# Mutating a nanobody against dihydroorotate dehydrogenase

The target is dihydroorotate dehydrogenase (quinone) from Eubacteriales.

Target sequence: MNEINEEYYDGFEGEPEMIFTLVKSNGQKEEFGIWDGYFSTIIKKVKPKENGWTGLAYYYHLYIGWYDESPWMVENLIESYEQLKEIDIESFENDEDKKVLVKIICMFKKAIDNGEKIYISYE

Starting nanobody, numbered sequentially along the chain: EVQLVESGGGLVQPGRSLTLSCAASGFTFSTAVMGWYRQAPGKQRELVAAIYEEYTDYADSVKGRFTISRDNAKNSIYLQMNSLRPEDTALYYCAAREYGGRKTYWGQGTQVTVSS

Structure prediction before any mutation:
């Protein structure tokens, strides 16, 4: 299936879901859905810079309407990708958080390499 | 139960200053992400400034002229608006989101009009 990978949402039905959508050059979509709690755990590991957060972490920490206004295009994809790569993967207490982070990073890298776009939405 | 009450709007001449205030209740203020949005006639609502703990962000069009601040003891945020321009004319909304929460709360807005 070229629909959605919800491996990391299974067992959380009824809870908020974050969906990452890669829009391929041919118009097809690859989707990765995760329990919102994984995203929160991961993005909280991003430390602020001198002037606060940028990229994806900016939306979580400072953008007030983010949850009400999905879907969002990740506008500075390279910056967000680098931001996620800087997270100390050994700082996570649970292996599932690490696995989710790796999948998000791989998806962002794929989009960057192909000049493709990523959107984030939540249920 | 959650309330955000703006005040301080008005009619001012270009180059002058105003201070907007927003008093909040009904949620844990000290950990909330708070800020100001504005909406001019015929335009979409846009972020003006946001504050979370000591961290702030500003729209490019207001950087250096506007300053957001917060007073946890009064459960209030403020927007100091200096060097006002006609393009700052808008309805200014206070907004809040509990940290880690999904719900955005909005005030009813206060009008700022910058005109000769």
């Amino acid at each position: 299936m070229n629909e959605i990978n919800e491996e990391y949402y299974d067992g959380f039905e009824g809870e908020p879901e974050m969906i990452f959508t890669l829009v391929k050059s041919n118009g097809q979509k690859e989707e990765f859905g995760i329990w919102d709690g994984y995203f929160s755990t991961i993005i909280k590991k991003v430390k602020p810079k001198e002037n606060g957060w940028t990229g994806l972490a900016y939306y979580y920490h400072l953008y007030i309407g983010w949850y009400d206004e999905s879907p969002w295009m990740v506008e500075n994809l390279i910056e967000s990708y680098e931001q996620l790569k800087e997270i100390d993967i050994e700082s996570f207490e649970n292996d599932e958080d690490k696995k989710v982070l790796v999948k998000i990073i791989c998806m962002f890298k794929k989009a960057i390499d192909n000049g493709e776009k990523i959107y984030i939405s939540y249920e | 139960e959650v309330q955000l009450v703006e005040s301080g709007g008005g009619l001012v001449q270009p180059g002058r200053s105003l201070t907007l205030s927003c008093a909040a209740s009904g949620f844990t203020f000290s950990t909330a992400v708070m800020g100001w949005y504005r909406q001019a006639p015929g335009k979409q609502r846009e972020l003006v400034a946001a504050i979370y703990e000591e961290y702030t962000d500003y729209a490019d069009s207001v950087k250096g002229r506007f300053t957001i601040s917060r007073d946890n003891a009064k459960n209030s945020i403020y927007l100091q608006m200096n060097s006002l321009r006609p393009e700052d004319t808008a309805l200014y909304y206070c907004a809040a989101r509990e940290y880690g929460g999904r719900k955005t709360y909005w005030g009813q807005g206060t009008q700022v009009t910058v005109s000769s």

All structures and mutation effects here are computed predictions, and none has been measured in an experiment.

## 1. V33L

According to the prediction, the V33L mutant binds the target worse than the starting design, which remains the template. Leucine adds one carbon to a hydrophobic side chain in CDR1. Neither design can be placed reliably on the target, so no contact explains the decline.

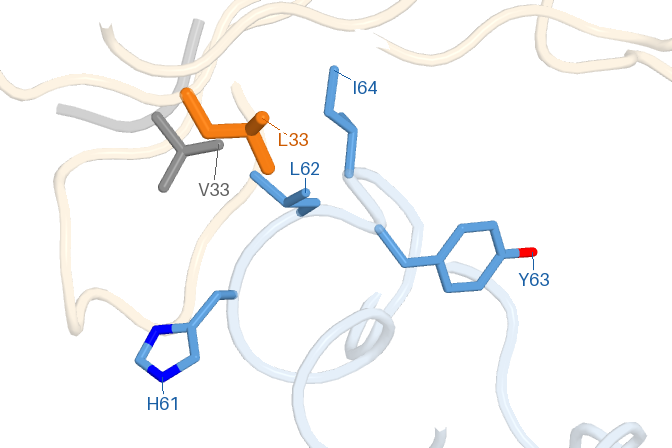
V33L, with the old side chain in gray, the new one in orange and target residues His61, Leu62, Tyr63 and Ile64 in blue. Each close-up shows one of several predicted models, with close polar atoms joined by dashes; the text goes by what most predictions agree on, which may be fewer bonds.

## 2. Y55S

The prediction for Y55S is a probable impairment. Serine keeps a hydroxyl at this CDR2 position but gives up the aromatic ring. Lost packing surface could be the cost, though the binding geometry is uncertain both before and after.

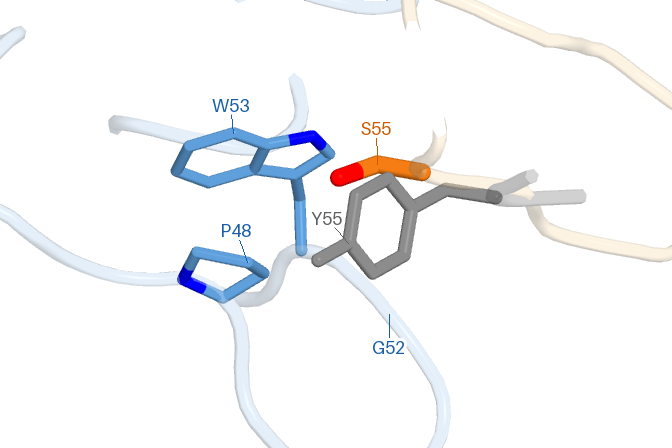
Y55S with target residues Pro48, Gly52 and Trp53.

## 3. T56E

T56E is expected to leave binding about as it is. A longer, negatively charged side chain in CDR2 still leaves the nanobody without a well-defined placement, and the starting design stays the template.

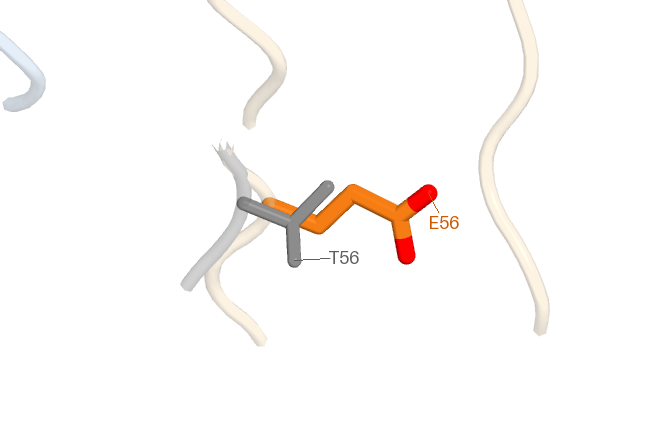
T56E, with no target residue near enough to draw.

## 4. Y52R

The Y52R mutant looks, in the model, like a far better binder than the template. The nanobody now has a defined position on the target, with Arg52 of CDR2 lying against target Trp53 and hydrogen bonding to the backbone of target His61.

Arginine's flat guanidinium group suits aromatic neighbors and donates hydrogen bonds from the end of a flexible chain, which may help anchor the loop. Y52R is carried forward.

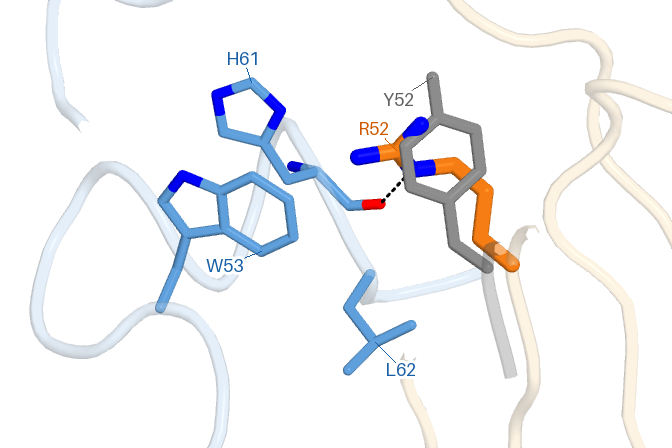
Y52R with target residues Trp53, His61 and Leu62.

## 5. D57G

By the prediction, the D57G mutant binds far worse than the template. Asp57 in CDR2 hydrogen bonds to target Tyr58 and rests against both that residue and target Leu62, whereas glycine only grazes them.

Elsewhere, binder Tyr37 gains a hydrogen bond to the backbone of target Gly65 and binder Leu47 meets target Tyr63, while binder Arg102 leaves target Tyr122. The gains apparently fail to cover the losses, and the template is unchanged.

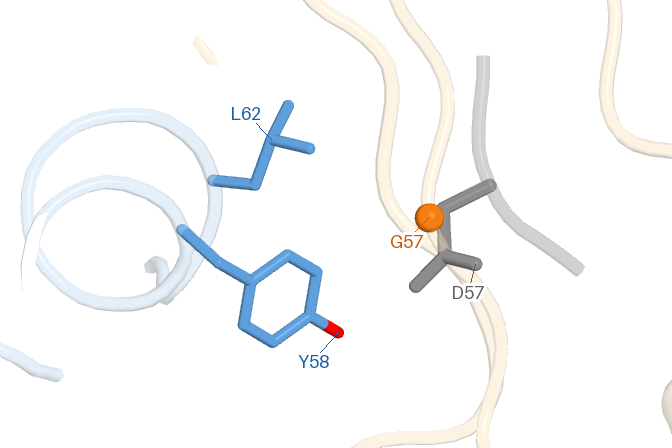
D57G with target residues Tyr58 and Leu62.

## 6. V33D

V33D comes out of the calculation as a probable large impairment. In the template, Val33 sits against target Leu62 and Ile64, while the mutant has no dependable placement. Aspartate would have to shed water beside two hydrocarbon side chains that cannot compensate its charge, a likely reason for the loss.

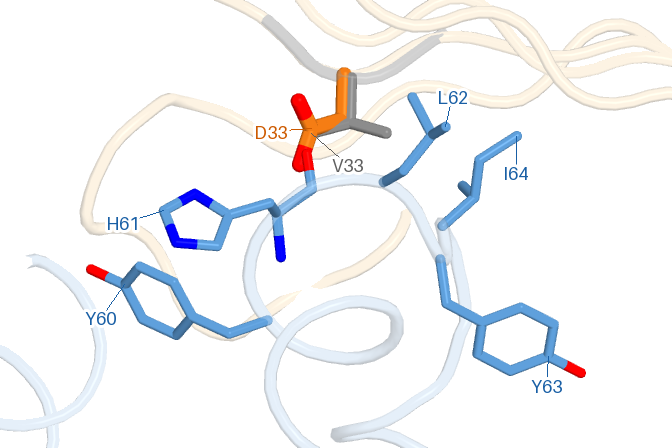
V33D laid onto the template's pose, with target residues Tyr60 through Ile64.

## 7. A95D

A95D is expected to weaken binding sharply. Ala95, at the base of CDR3, puts its methyl group against target Ile64, and with aspartate the model no longer settles on a complex. As at binder position 33, a charge next to this isoleucine seems poorly tolerated, though the added size may also matter.

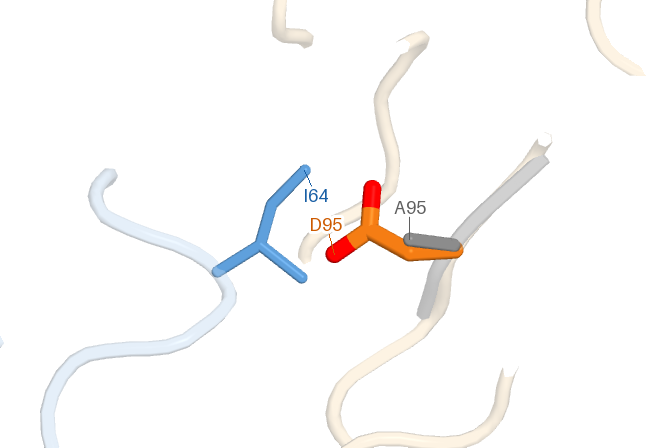
A95D laid onto the template's pose, with target residue Ile64.

## 8. D57G/Y58W/Y99D

The D57G/Y58W/Y99D mutant looks like a better binder than the template in the prediction. In CDR2, Gly57 again gives up aspartate's hydrogen bond and close packing. Binder Trp58 brushes target Tyr58, where the tyrosine it replaces has no steady contact. In CDR3, Tyr99 lies against target Lys44, Tyr60 and His61 and hydrogen bonds to that histidine, while Asp99 holds on to none of them.

The framework gains contacts: binder Tyr37 hydrogen bonds to target Glu69 and the Gly65 backbone, and binder Leu47 meets target Tyr63. Meanwhile, binder Arg52, Arg97 and Arg102 lose their packing against target Trp53, Ile64 and Tyr122, respectively.

Since D57G alone is strongly unfavorable and already brings some of those framework contacts, they do not explain the gain by themselves. Y58W, Y99D or their interplay with Gly57 could be responsible. All three mutations join Y52R in the template.

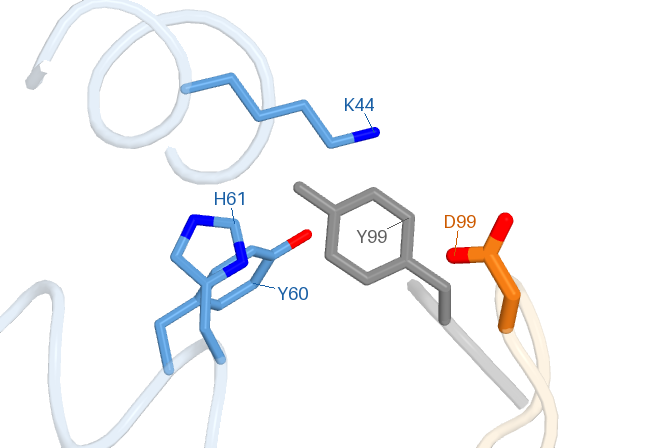
Y99D with target residues Lys44, Tyr60 and His61.

## 9. R52H

According to the prediction, the R52H mutant binds far worse than the template. Arg52 now leans on target His61 and hydrogen bonds to both its backbone and side chain. Histidine at position 52 leaves the complex ill-defined, as the original tyrosine does, suggesting that neither ring reproduces arginine's flexible reach and array of donors.

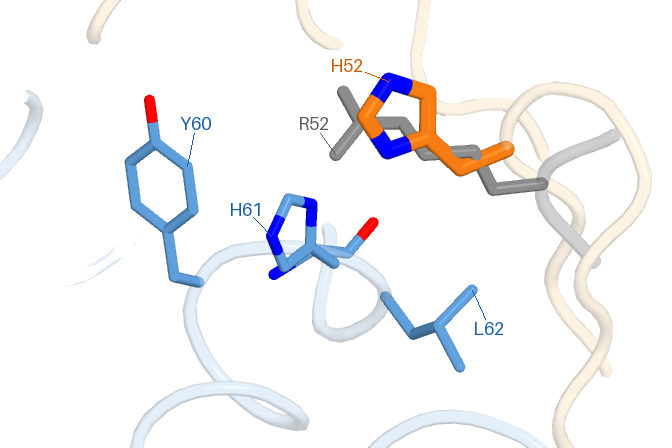
R52H with target residues Tyr60, His61 and Leu62.

## 10. R97V

For R97V, the computed result is a probable severe impairment. Arg97 in CDR3 hydrogen bonds to the target backbone at Tyr60, Tyr63 and Ile64 and rests on target Tyr67. Valine's short side chain has no donors for those carbonyls, which plausibly explains why no reliable complex emerges.

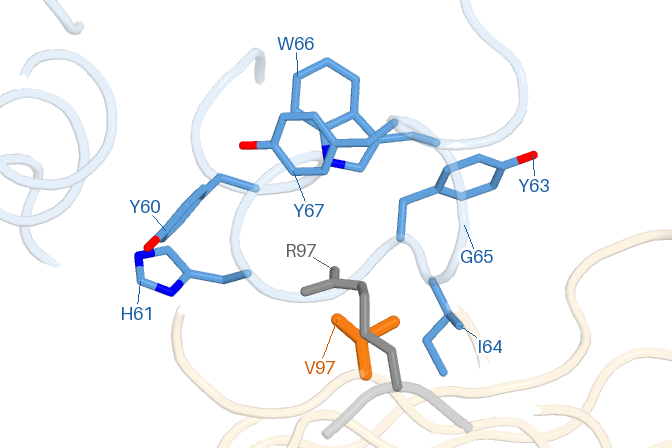
R97V with target residues including Tyr60, Tyr63, Ile64 and Tyr67.

## 11. V33Y/A95Y/T104I

V33Y/A95Y/T104I is expected to weaken binding greatly. All three original residues meet target Ile64: Val33 and Ala95 through packing, and Thr104 in CDR3 through a hydrogen bond to its backbone. Val33 also contacts target Leu62, and Thr104 bonds to target Asp68.

The mutant cannot be positioned with confidence. Two tyrosines may overcrowd the space around target Ile64, but their effects cannot be separated from each other or from T104I.

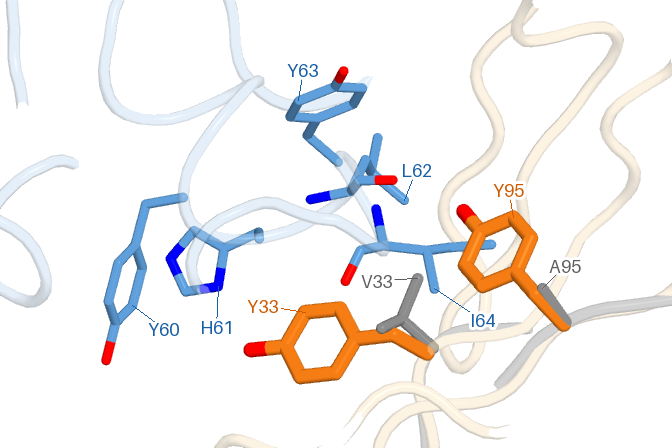
V33Y and A95Y laid onto the template's pose, with target residues Tyr60 through Ile64.

## 12. R97V/R102V/T104H

As modelled, the R97V/R102V/T104H mutant looks like a much worse binder than the template. Val97 trades arginine's backbone hydrogen bonds for packing against target Tyr63. Arg102, also in CDR3, lies against target Pro16 and Tyr67 and forms a salt bridge with target Asp36, whereas Val102 has no lasting contact. His104 loses threonine's hydrogen bonds and only skims target Tyr63.

The nanobody shifts, so that its Val33 and Tyr37 come off target Ile64 and Tyr37 loses its bond to target Gly65. R97V is very damaging alone, so the cost of the other two mutations is unknown.

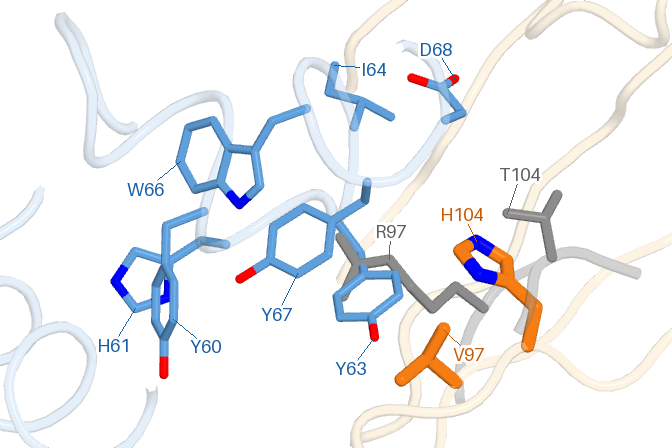
T104H and R97V with target residues including Tyr63, Ile64, Tyr67 and Asp68.

## 13. G57I

The prediction has the G57I mutant binding worse than the template. Isoleucine packs against target Tyr58 and Leu62, which glycine hardly reaches, so the contacts do not account for the decline. One possibility is that a bulky, branched residue fits this CDR2 conformation poorly.

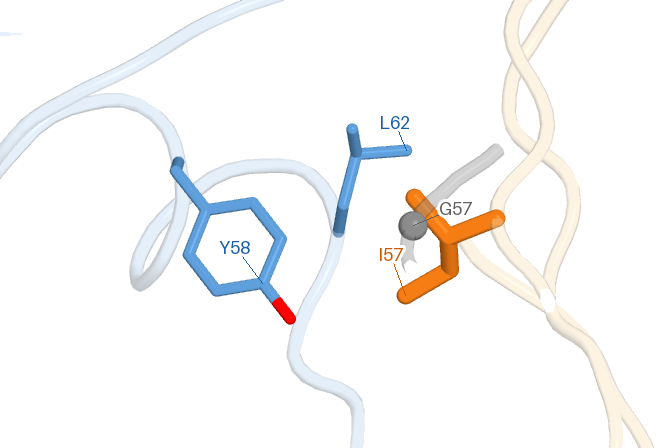
G57I with target residues Tyr58 and Leu62.

## 14. T104Y

T104Y is computed to be a probable large impairment. Thr104 hydrogen bonds to the backbone of target Ile64 and uses both its own backbone and its hydroxyl to bond to target Asp68. With tyrosine, the model finds no convincing arrangement. The ring may be too large for a position so close to the target's main chain.

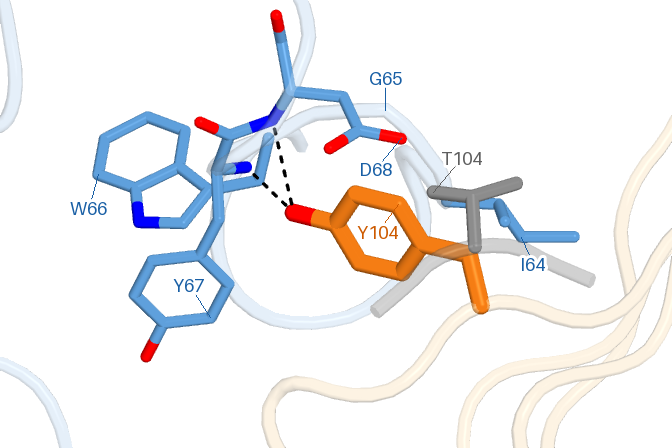
T104Y with target residues Ile64 through Asp68.

## 15. R97H

R97H is expected to weaken binding substantially. His97 sits against target Tyr63 but keeps neither arginine's backbone hydrogen bonds nor its contact with target Tyr67. The losses spread to the framework, where binder Tyr37 releases target Gly65 and Glu69 and binder Leu47 leaves target Tyr63. Histidine can donate hydrogen bonds, but is probably too short to make them here.

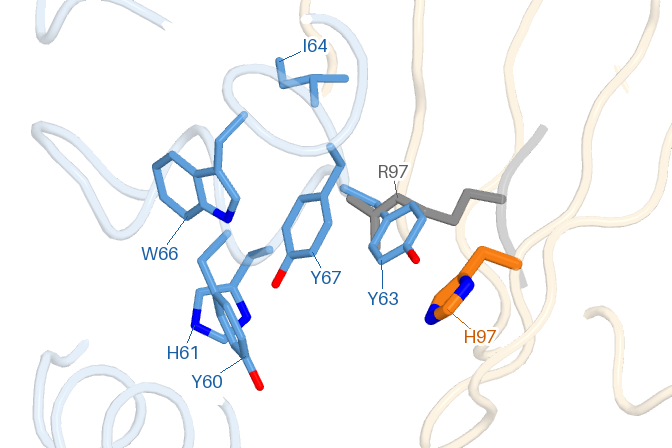
R97H with target residues including Tyr60, Tyr63, Ile64 and Tyr67.

## 16. T104V

In the model, the T104V mutant looks like a better binder than the template. Valine keeps threonine's branched shape and replaces the hydroxyl with a methyl. Hydrogen bonds to target Ile64 and Asp68 give way to packing against the same residues.

A buried hydroxyl must give up its bonds to water, so threonine's interface bonds may bring little net benefit compared with a snug nonpolar contact. T104V is carried forward.

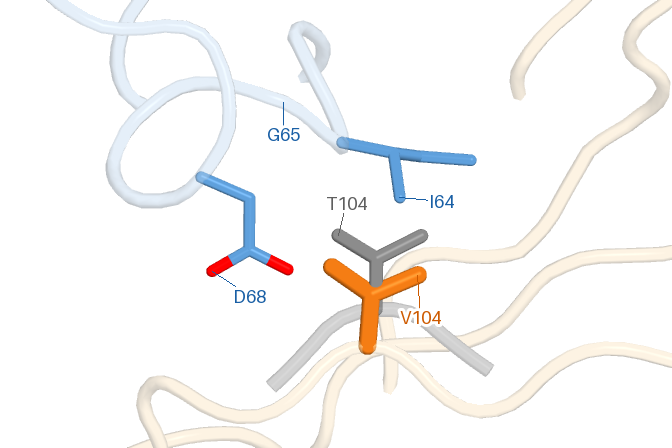
T104V with target residues Ile64, Gly65 and Asp68.

## 17. R97L

According to the prediction, the R97L mutant binds far worse than the template. In this template, Arg97 bonds to the backbone of target Tyr63 and Ile64 and lies against target Tyr67. With leucine, the placement becomes unreliable. Taken with valine and histidine, this suggests that the site needs arginine's combination of length and hydrogen-bond donors.

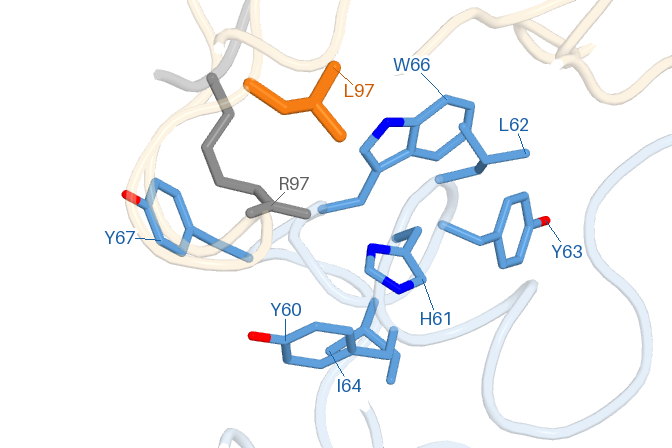
R97L with target residues including Tyr63, Ile64 and Tyr67.

## Final design

The best design overall is mutant 16, which carries Y52R/D57G/Y58W/Y99D/T104V. It is predicted to bind far better than the starting nanobody, and its interface is modelled with confidence.

Final sequence: EVQLVESGGGLVQPGRSLTLSCAASGFTFSTAVMGWYRQAPGKQRELVAAIREEYTGWADSVKGRFTISRDNAKNSIYLQMNSLRPEDTALYYCAAREDGGRKVYWGQGTQVTVSS

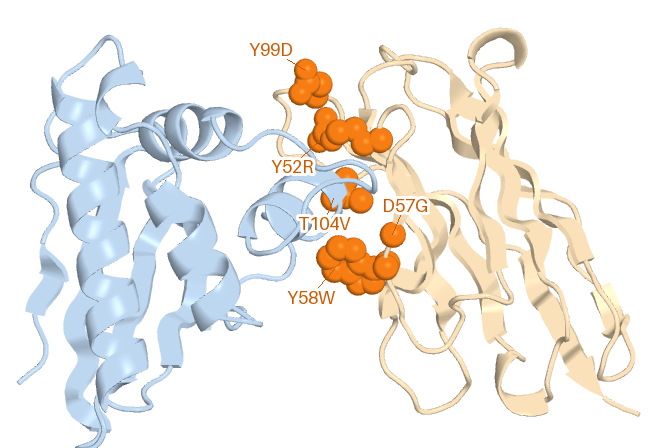
The final complex, with the target in pale blue, the binder in pale orange and the side chains that differ from the start as orange spheres.

## What this target wants from a binder

The predictions favor compact nonpolar side chains around target Leu62 and Ile64. Binder Val33, Ala95 and Val104 gather around the isoleucine, while Val33 and Ala50 meet the leucine.

They also favor arginine at binder positions 52 and 97, apparently to reach the target backbone at His61 and at Tyr63 and Ile64, respectively. Every alternative tried at either position is predicted to bind far worse.

Larger side chains surround this center. Binder Tyr55 covers target Pro48, Gly52 and Trp53, and is preferred to serine in the starting design. Binder Trp58 lies against target Tyr58, Tyr59, Leu62 and Tyr63, and binder Arg102 against target Pro16 and Tyr67. From the framework, Tyr37 engages target Ile64, Gly65 and Glu69, and Leu47 meets target Tyr63. The roles of binder positions 37, 47, 50, 58 and 102 rest on modelled contacts, since none is mutated alone.

The predictions argue against aspartate at binder position 33 or 95, a larger residue at 33, a bulky ring at 104 and shorter replacements for either anchoring arginine. Position 57 depends on context: glycine is unfavorable alone but is part of an improvement alongside Y58W/Y99D, and in that setting it is favored over isoleucine despite making less contact.